# Fitting a nanobody to a Xanthomonas immunity protein

A cysteine lies on a β-strand of our target, in a site it shares with two tyrosines and many acidic side chains. The target is an immunity protein 35 domain-containing protein from Xanthomonas, and the sequence may cover just one domain.

Target sequence: MDDILKSLRADVDNQESDDGYFSLGFLIDQERAGLPYNIGLCRDEIEDPGCLYIEADDQIHGFATRRARYAFNGNVLAIELLDDHVFHWTGSKVVKIIVPEGQAQQVAACVASMFSGIGG

Starting nanobody: EVQLVESGGRLVRTGGSLRLSCAASGRTRGLHKMGWFRQAPGKEREVVAAIKMILSIPWHADFVKGRFTISRDNAKNTVYLQMNSLKPEDTAVYYCAAPGPGRPDIADARYWGQGTQVTVSS

The two are predicted to dock like this:
């Protein structure tokens, strides 16, 4: 299954690296059935160091991880879970997100900070 | 530390409308969600509505769906609850709440306002 999602809009918060908080949200284009409506990621280094929280749709699908990695090539962000968690709509450990045109630089800066020290 | 302060609760007639506000202050950037709970006399506190701060995604409990609307002002760290078609059974103290860090489940809320009374008369 080709697990590539198109994001209509990203919500990026990376100006707050001095306070240790980062967040990233993607509103997902519903091109086909069975896709999540949104994917959010956040990291708070003051309150929960080294922990990345990921939630798609509903908090019942939310989880915290200390082991994940990313790759960002062109406008495509790939996220891979390296622990026991999976993305709920596919059961896969990998998701690829096509980032909205014009937001690639902001997203790239945010994920670089957000994933620092997590992927091992 | 985060402080939450509710405002807007008052006496209204059945069928009326009311807008509650919750202002957050302190270290607000770590708040993943904010929500509204209510507690009527002799009843357990219940979740009314919540909003995910990332992308501003709202959620509403079934018993208020179509009547209440949660929203936020991104610039002011303020969350609103617009309450329409009010009924006497909506009478309660309404609390603004947020989960603690690393636990963004609204059911595990750790920060609470002092509450604002909403009274709906017949």
């Amino acid at each position: 299954m080709d697990d590539i999602l198109k994001s209509l809009r990203a919500d990026v918060d990376n100006q707050e690296s001095d306070d240790g908080y980062f967040s990233l949200g993607f509103l997902i284009d519903q091109e086909r059935a069975g896709l999540p409506y949104n994917i959010g990621l956040c990291r708070d280094e003051i309150e929960d160091p080294g922990c990345l929280y990921i939630e798609a749709d509903d908090q019942i699908h939310g989880f915290a991880t200390r082991r994940a990695r990313y790759a960002f090539n062109g406008n495509v962000l790939a996220i891979e879970l390296l622990d026991d968690h999976v993305f709920h709509w596919t059961g896969s450990k990998v998701v690829k997100i096509i980032v909205p045109e014009g937001q690639a630089q902001q997203v790239a800066a945010c994920v670089a900070s957000m994933f620092s020290g997590i992927g091992g | 530390e985060v402080q939450l302060v509710e405002s807007g609760g008052r006496l209204v007639r059945t069928g009326g409308s009311l807008r509650l506000s919750c202002a957050a202050s302190g270290r607000t950037r770590g708040l993943h969600k904010m929500g509204w709970f209510r507690q009527a006399p002799g009843k357990e506190r219940e979740v009314v509505a919540a909003i995910k701060m990332i992308l501003s995604i709202p959620w509403h409990a079934d018993f208020v769906k179509g009547r209440f609307t949660i929203s936020r002002d991104n610039a002011k760290n303020t969350v609103y609850l617009q309450m329409n078609s009010l009924k006497p059974e909506d009478t309660a103290v309404y609390y603004c709440a947020a989960p603690g860090p690393g636990r963004p489940d609204i059911a595990d809320a750790r920060y609470w306002g002092q509450g604002t009374q909403v009274t709906v008369s017949s």

Every effect we discuss comes from comparing how a structure prediction model scores the interfaces, so structures and outcomes alike are computed, not measured. Residues are numbered sequentially along each chain, without an antibody scheme. Each design makes replacements in the best nanobody so far, the incumbent, and is judged against it.

## 1. Positions 52 and 105

We change lysine 52 to leucine in CDR2 and aspartate 105 to isoleucine in CDR3, and predicted binding is essentially unchanged. Lys52 forms a salt bridge with the target's Glu55 and hydrogen bonds to its Asn38 and Asp57 backbone; leucine only grazes Glu55. Ile105 still rests against target Gln59 but cannot hydrogen bond to it. New packing between binder Ile54 and target Asp11 may offset these losses. The start remains the incumbent.

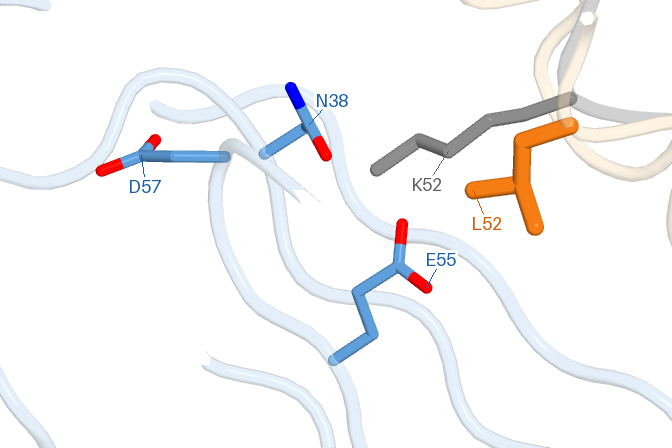
Lysine 52 to leucine, with the old side chain gray, the new one orange, and target Asn38, Glu55 and Asp57 blue. In every panel, a dashed line is a polar contact in that particular model; some don't hold up in repeat predictions, and the text doesn't count them.

## 2. Position 32

Changing histidine 32 to tyrosine in CDR1 is predicted to be neutral. Histidine leans on that target cysteine, Cys42, and the larger ring also reaches the target's Tyr53 and Glu55. Binder Ile54 again picks up target Asp11. Touching more residues brings no advantage here, so histidine stays.

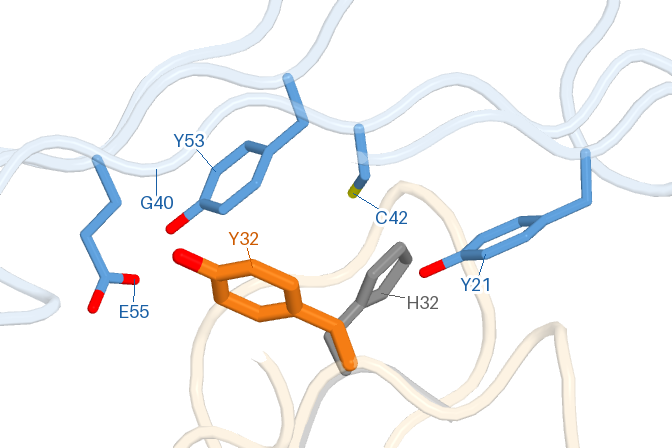
Histidine 32 to tyrosine, with target Cys42, Tyr53 and Glu55.

## 3. Position 55

With leucine 55 to methionine in CDR2, computed binding holds level. Leucine lies over the target's Asp11, Gly25 and Phe26, and its backbone hydrogen bonds to Asp11. Methionine, similarly nonpolar but longer, extends that packing to target Leu27 and loses the hydrogen bond. It looks like an even trade, and we keep leucine.

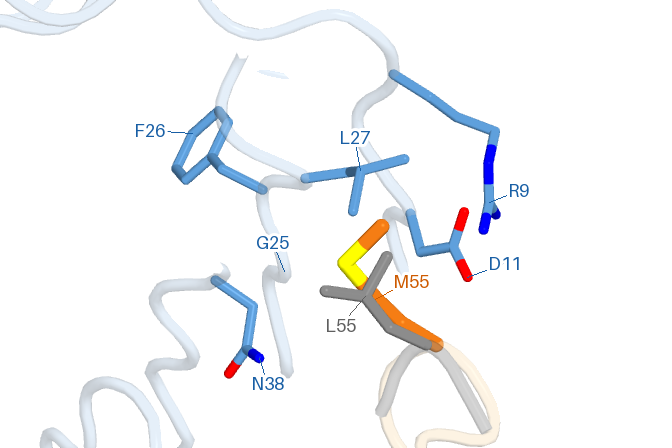
Leucine 55 to methionine, with target Asp11, Gly25, Phe26 and Leu27.

## 4. Positions 27, 57 and 106

This design combines arginine 27 to histidine, isoleucine 57 to proline and isoleucine 106 to valine, one in each CDR. Computed binding goes down sharply. In the incumbent, Arg27 pairs with the target's Asp44, hydrogen bonds to its Asp19 backbone and lies against its Ile46. Binder Ile57 touches target Asn38, and the Ile106 backbone hydrogen bonds to target Gln59.

The variant cannot be placed reliably, so its contacts are unknown. Histidine may lack the necessary reach and charge, and proline may distort CDR2, but we cannot apportion blame. All three are dropped.

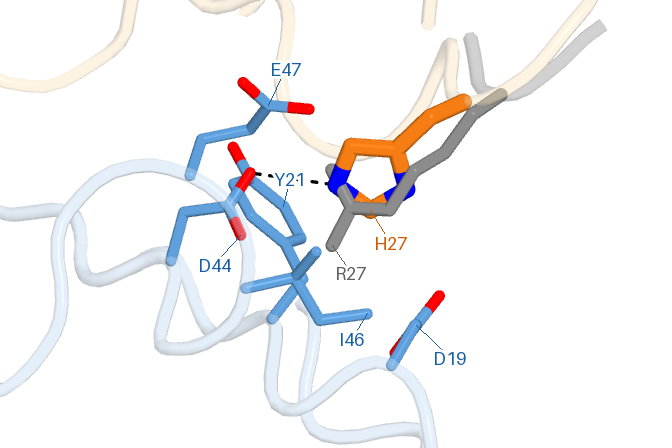
Arginine 27 to histidine, with target Asp19, Asp44 and Ile46.

## 5. Positions 29 and 105

Arginine 29 to lysine, paired with aspartate 105 to serine, roughly ties the incumbent in silico. In CDR1, Arg29 forms salt bridges with the target's Asp13 and Asp19; lysine keeps the first and still touches its Asp19 and Tyr21. Serine preserves the hydrogen bond to target Gln59. Much of the chemistry survives, which plausibly explains the tie. Neither is adopted.

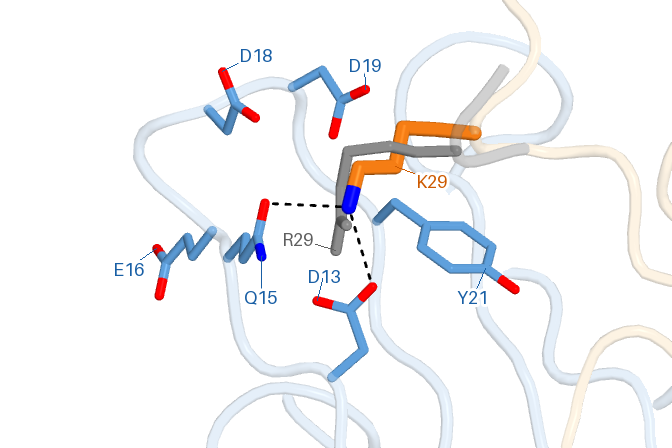
Arginine 29 to lysine, with target Asp13, Asp19 and Tyr21.

## 6. Positions 55, 102 and 105

Together, leucine 55 to tryptophan, glycine 102 to methionine and aspartate 105 to proline are predicted to be deleterious. No trustworthy arrangement of the complex emerges. Tryptophan could be too bulky where leucine covers target Gly25 and Phe26. In CDR3, where Gly102 only skims target Asp48 and Asp105 bonds to target Gln59, the other replacements could reshape the loop. The causes are inseparable, and the incumbent stands.

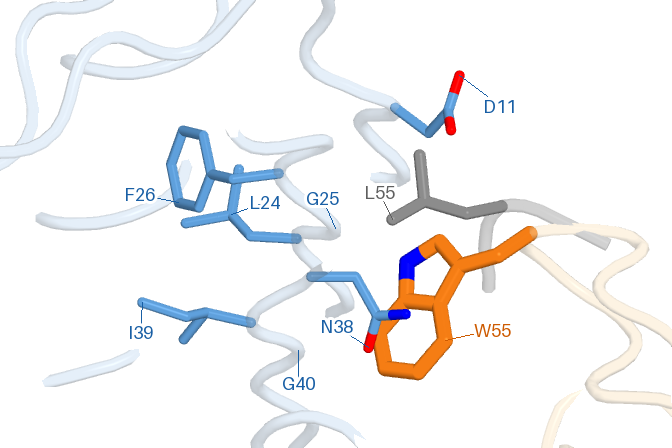
Leucine 55 to tryptophan, with target Asp11, Gly25 and Phe26.

## 7. Positions 55, 101 and 102

A design with leucine 55 to threonine, proline 101 to serine and glycine 102 to arginine is far inferior by the score. Its position on the target is also uncertain. Small, polar threonine may forfeit leucine's nonpolar packing, while serine may loosen CDR3 where Pro101 meets target Glu47. Adding positive charge near an acidic loop does not rescue this combination, and we discard it.

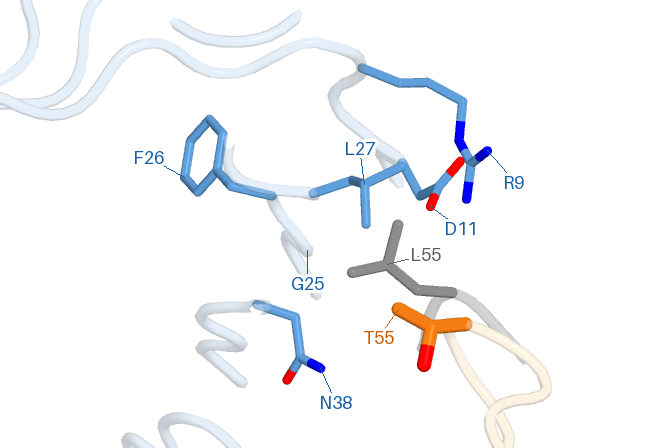
Leucine 55 to threonine, with target Asp11, Gly25 and Phe26.

## 8. Position 102

We change glycine 102 to proline, and predicted binding is improved. The contacts do not explain it: either residue only brushes target Asp48, and binder Ile106 loses its backbone hydrogen bond to target Gln59. Proline restricts a backbone that glycine leaves flexible, so it may hold CDR3 in a useful shape. This design becomes the incumbent.

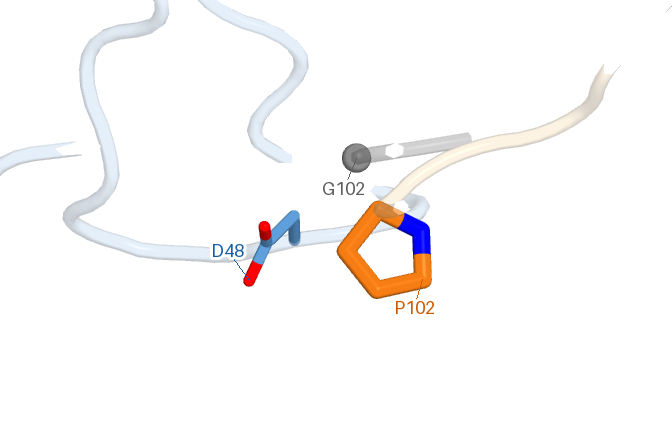
Glycine 102 to proline, with target Asp48.

## 9. Position 27

Arginine 27 to serine underperforms in silico. Arginine's salt bridge to target Asp44, its hydrogen bond to the Asp19 backbone and its packing against Ile46 all disappear, and serine finds no lasting partner. Binder Ile106 regains its bond to target Gln59, without making up the difference. This lone replacement suggests that these acidic surroundings favor a long, positive side chain, consistent with design 4. Arginine stays.

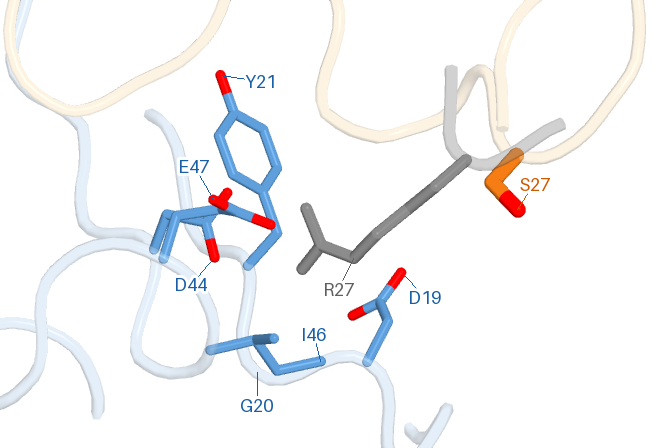
Arginine 27 to serine, with target Asp19, Asp44 and Ile46.

## 10. Position 32

Histidine 32 to methionine leaves predicted binding about where it is. Methionine sits against target Cys42, just as histidine does. Taken with the tyrosine result, this suggests that several fairly large side chains can cover the cysteine equally well. We continue with histidine.

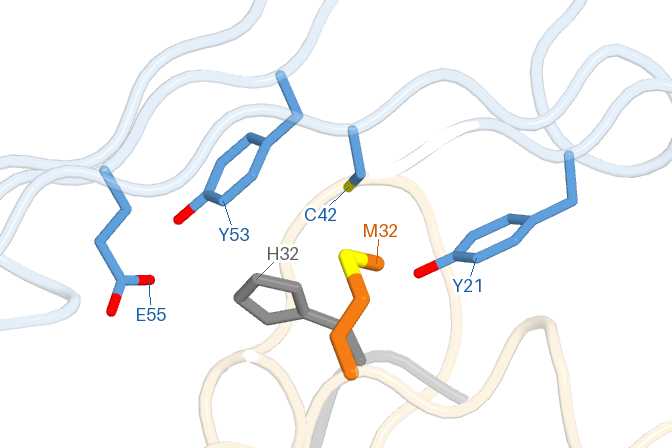
Histidine 32 to methionine, with target Tyr21, Cys42, Tyr53 and Glu55.

## 11. Position 54

On changing isoleucine 54 to leucine in CDR2, computed binding goes down. Isoleucine contacts target Ser23, leucine adds the neighboring Leu24 and Gly25, and binder Ile106 recovers its bond to target Gln59. Those gains cannot explain a decline. Perhaps isoleucine's branching close to the backbone better suits the loop's fit against this strand. Isoleucine is retained.

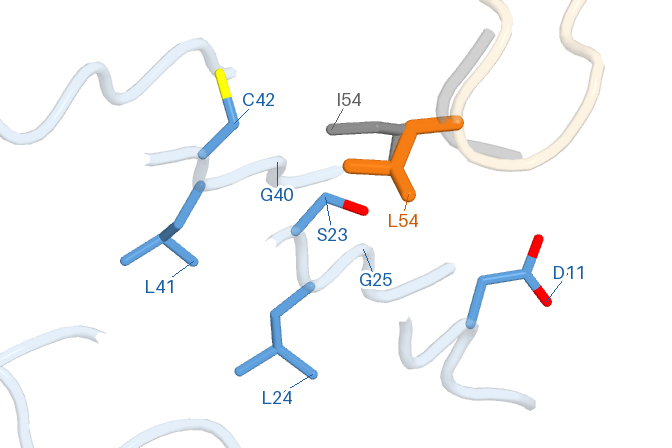
Isoleucine 54 to leucine, with target Ser23, Leu24 and Gly25.

## 12. Positions 99 and 101

In CDR3, proline 99 to alanine with proline 101 to arginine is predicted to be beneficial. Position 99 makes no consistent target contact either way. Pro101 touches target Glu47, whereas arginine stretches across the target's Cys42, Asp44 and Tyr53 and forms a salt bridge with its Asp48.

Elsewhere, target Glu55 gains a hydrogen bond from binder His32 and loses its salt bridge with binder Lys33, while binder Arg29 stops packing against target Asp19. Arginine's coverage is a tempting explanation, but alanine may help by freeing the loop. Both enter the incumbent.

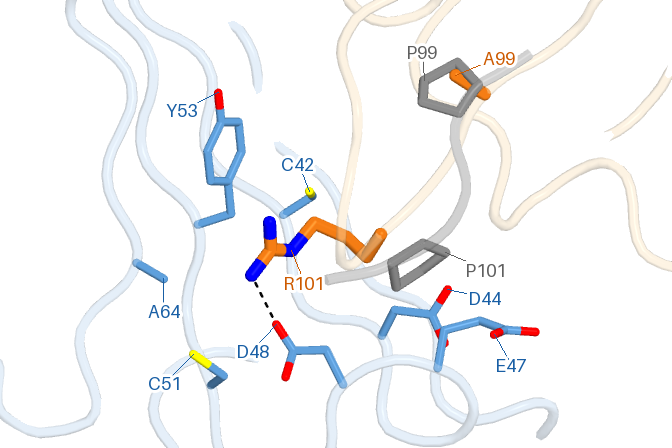
Proline 101 to arginine and proline 99 to alanine, with target Cys42, Asp44, Asp48 and Tyr53.

## 13. Positions 30, 101 and 105

Combining glycine 30 to serine, arginine 101 to isoleucine and aspartate 105 to asparagine outperforms the incumbent in silico. In CDR1, Ser30 settles against target Tyr21, which glycine scarcely reaches. Ile101 gives up the salt bridge but still covers the target's Cys42, Asp44 and Tyr53, hinting that packing matters more than charge here. Asn105 keeps the contact with target Gln59 while removing a negative charge near an acidic surface.

Binder Lys33 regains its salt bridge to target Glu55 and contacts target Gln59, to which the Ile106 backbone bonds again. Binder Arg29 leaves target Tyr21, and His32 loses its bond to Glu55. No single replacement can claim the gain, and all three carry forward.

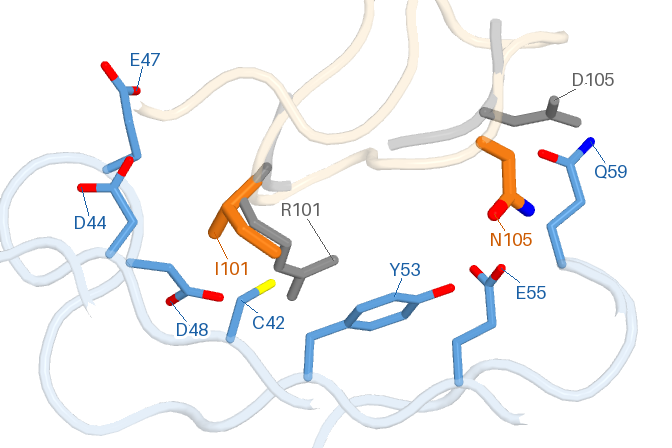
Arginine 101 to isoleucine and aspartate 105 to asparagine, with target Cys42, Asp44, Tyr53 and Gln59.

## 14. Positions 54 and 55

With isoleucine 54 to tyrosine and leucine 55 to methionine, predicted binding is reduced. Ile54 now touches target Ser23 and Gly40; tyrosine trades Ser23 for Gly25 and hydrogen bonds to target Asn38. Methionine reproduces leucine's contacts and is neutral alone in design 3, so suspicion falls on tyrosine, though the background differs. As in design 11, losing isoleucine's shape may be the cost. We keep neither.

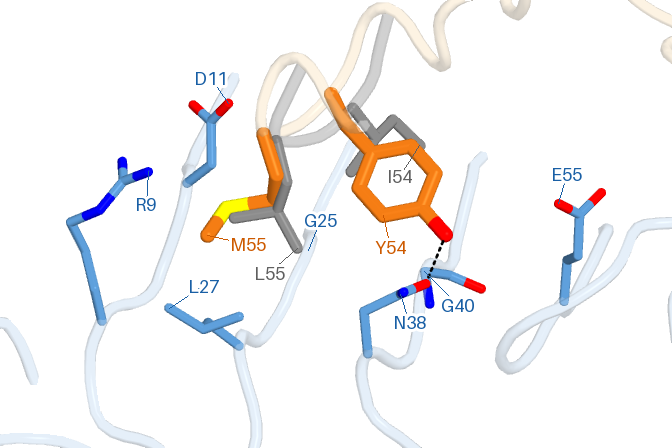
Isoleucine 54 to tyrosine and leucine 55 to methionine, with target Asp11, Gly25, Asn38 and Gly40.

## 15. Position 33

Lysine 33 to arginine in CDR1 is about equal by the score. Both side chains form a salt bridge with target Glu55, and both touch and hydrogen bond to target Gln59. Either long, positive residue appears to serve, and lysine remains.

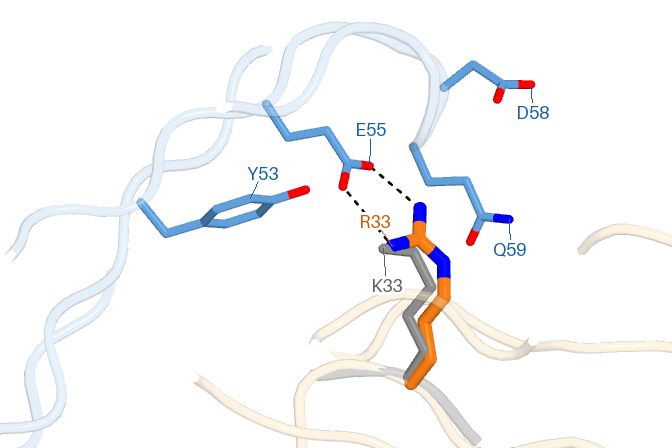
Lysine 33 to arginine, with target Glu55 and Gln59.

## What the predictions favor

The best overall is design 13, far superior to the start by the score and with a confidently predicted interface. It differs from the start in carrying Ser30, Ala99, Ile101, Pro102 and Asn105.

Final nanobody: EVQLVESGGRLVRTGGSLRLSCAASGRTRSLHKMGWFRQAPGKEREVVAAIKMILSIPWHADFVKGRFTISRDNAKNTVYLQMNSLKPEDTAVYYCAAAGIPRPNIADARYWGQGTQVTVSS

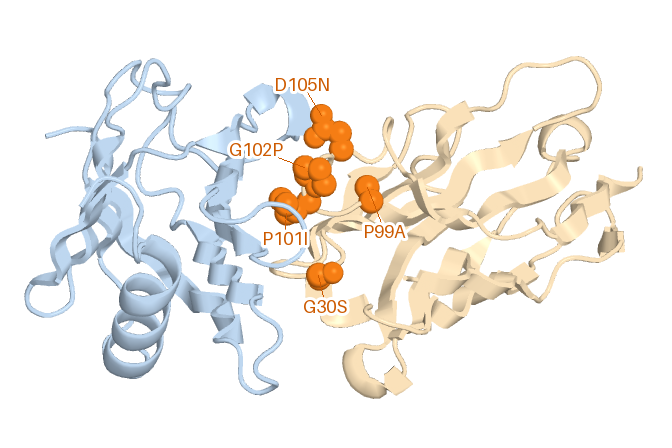
The final complex, with the target pale blue, the binder pale orange and side chains that differ from the start as orange spheres.

The predictions favor a binder that meets this target's acids with long, positive side chains. Arg27, facing target Asp19 and Asp44, is the clearest case. Binder positions 29 and 33, facing target Asp13 and Glu55, accept lysine or arginine, while the charge at 52 appears dispensable in the one pairing tried.

Over the target's strands, they favor nonpolar side chains of suitable shape: Ile54 against Ser23 and Gly40, leucine or methionine at 55 over Gly25 and Phe26, and isoleucine at 101, or arginine's long stem, across Cys42 and Tyr53. Proline is preferred to glycine at 102. Ser30, Ala99 and Asn105 are supported only as parts of combinations, and positions 32 and 105 tolerate variety.

The predictions argue against shortening Arg27 or exchanging Ile54 for leucine or, probably, tyrosine, even when contacts are gained. Less certainly, because other replacements accompany them, they also disfavor very bulky or small polar residues at position 55.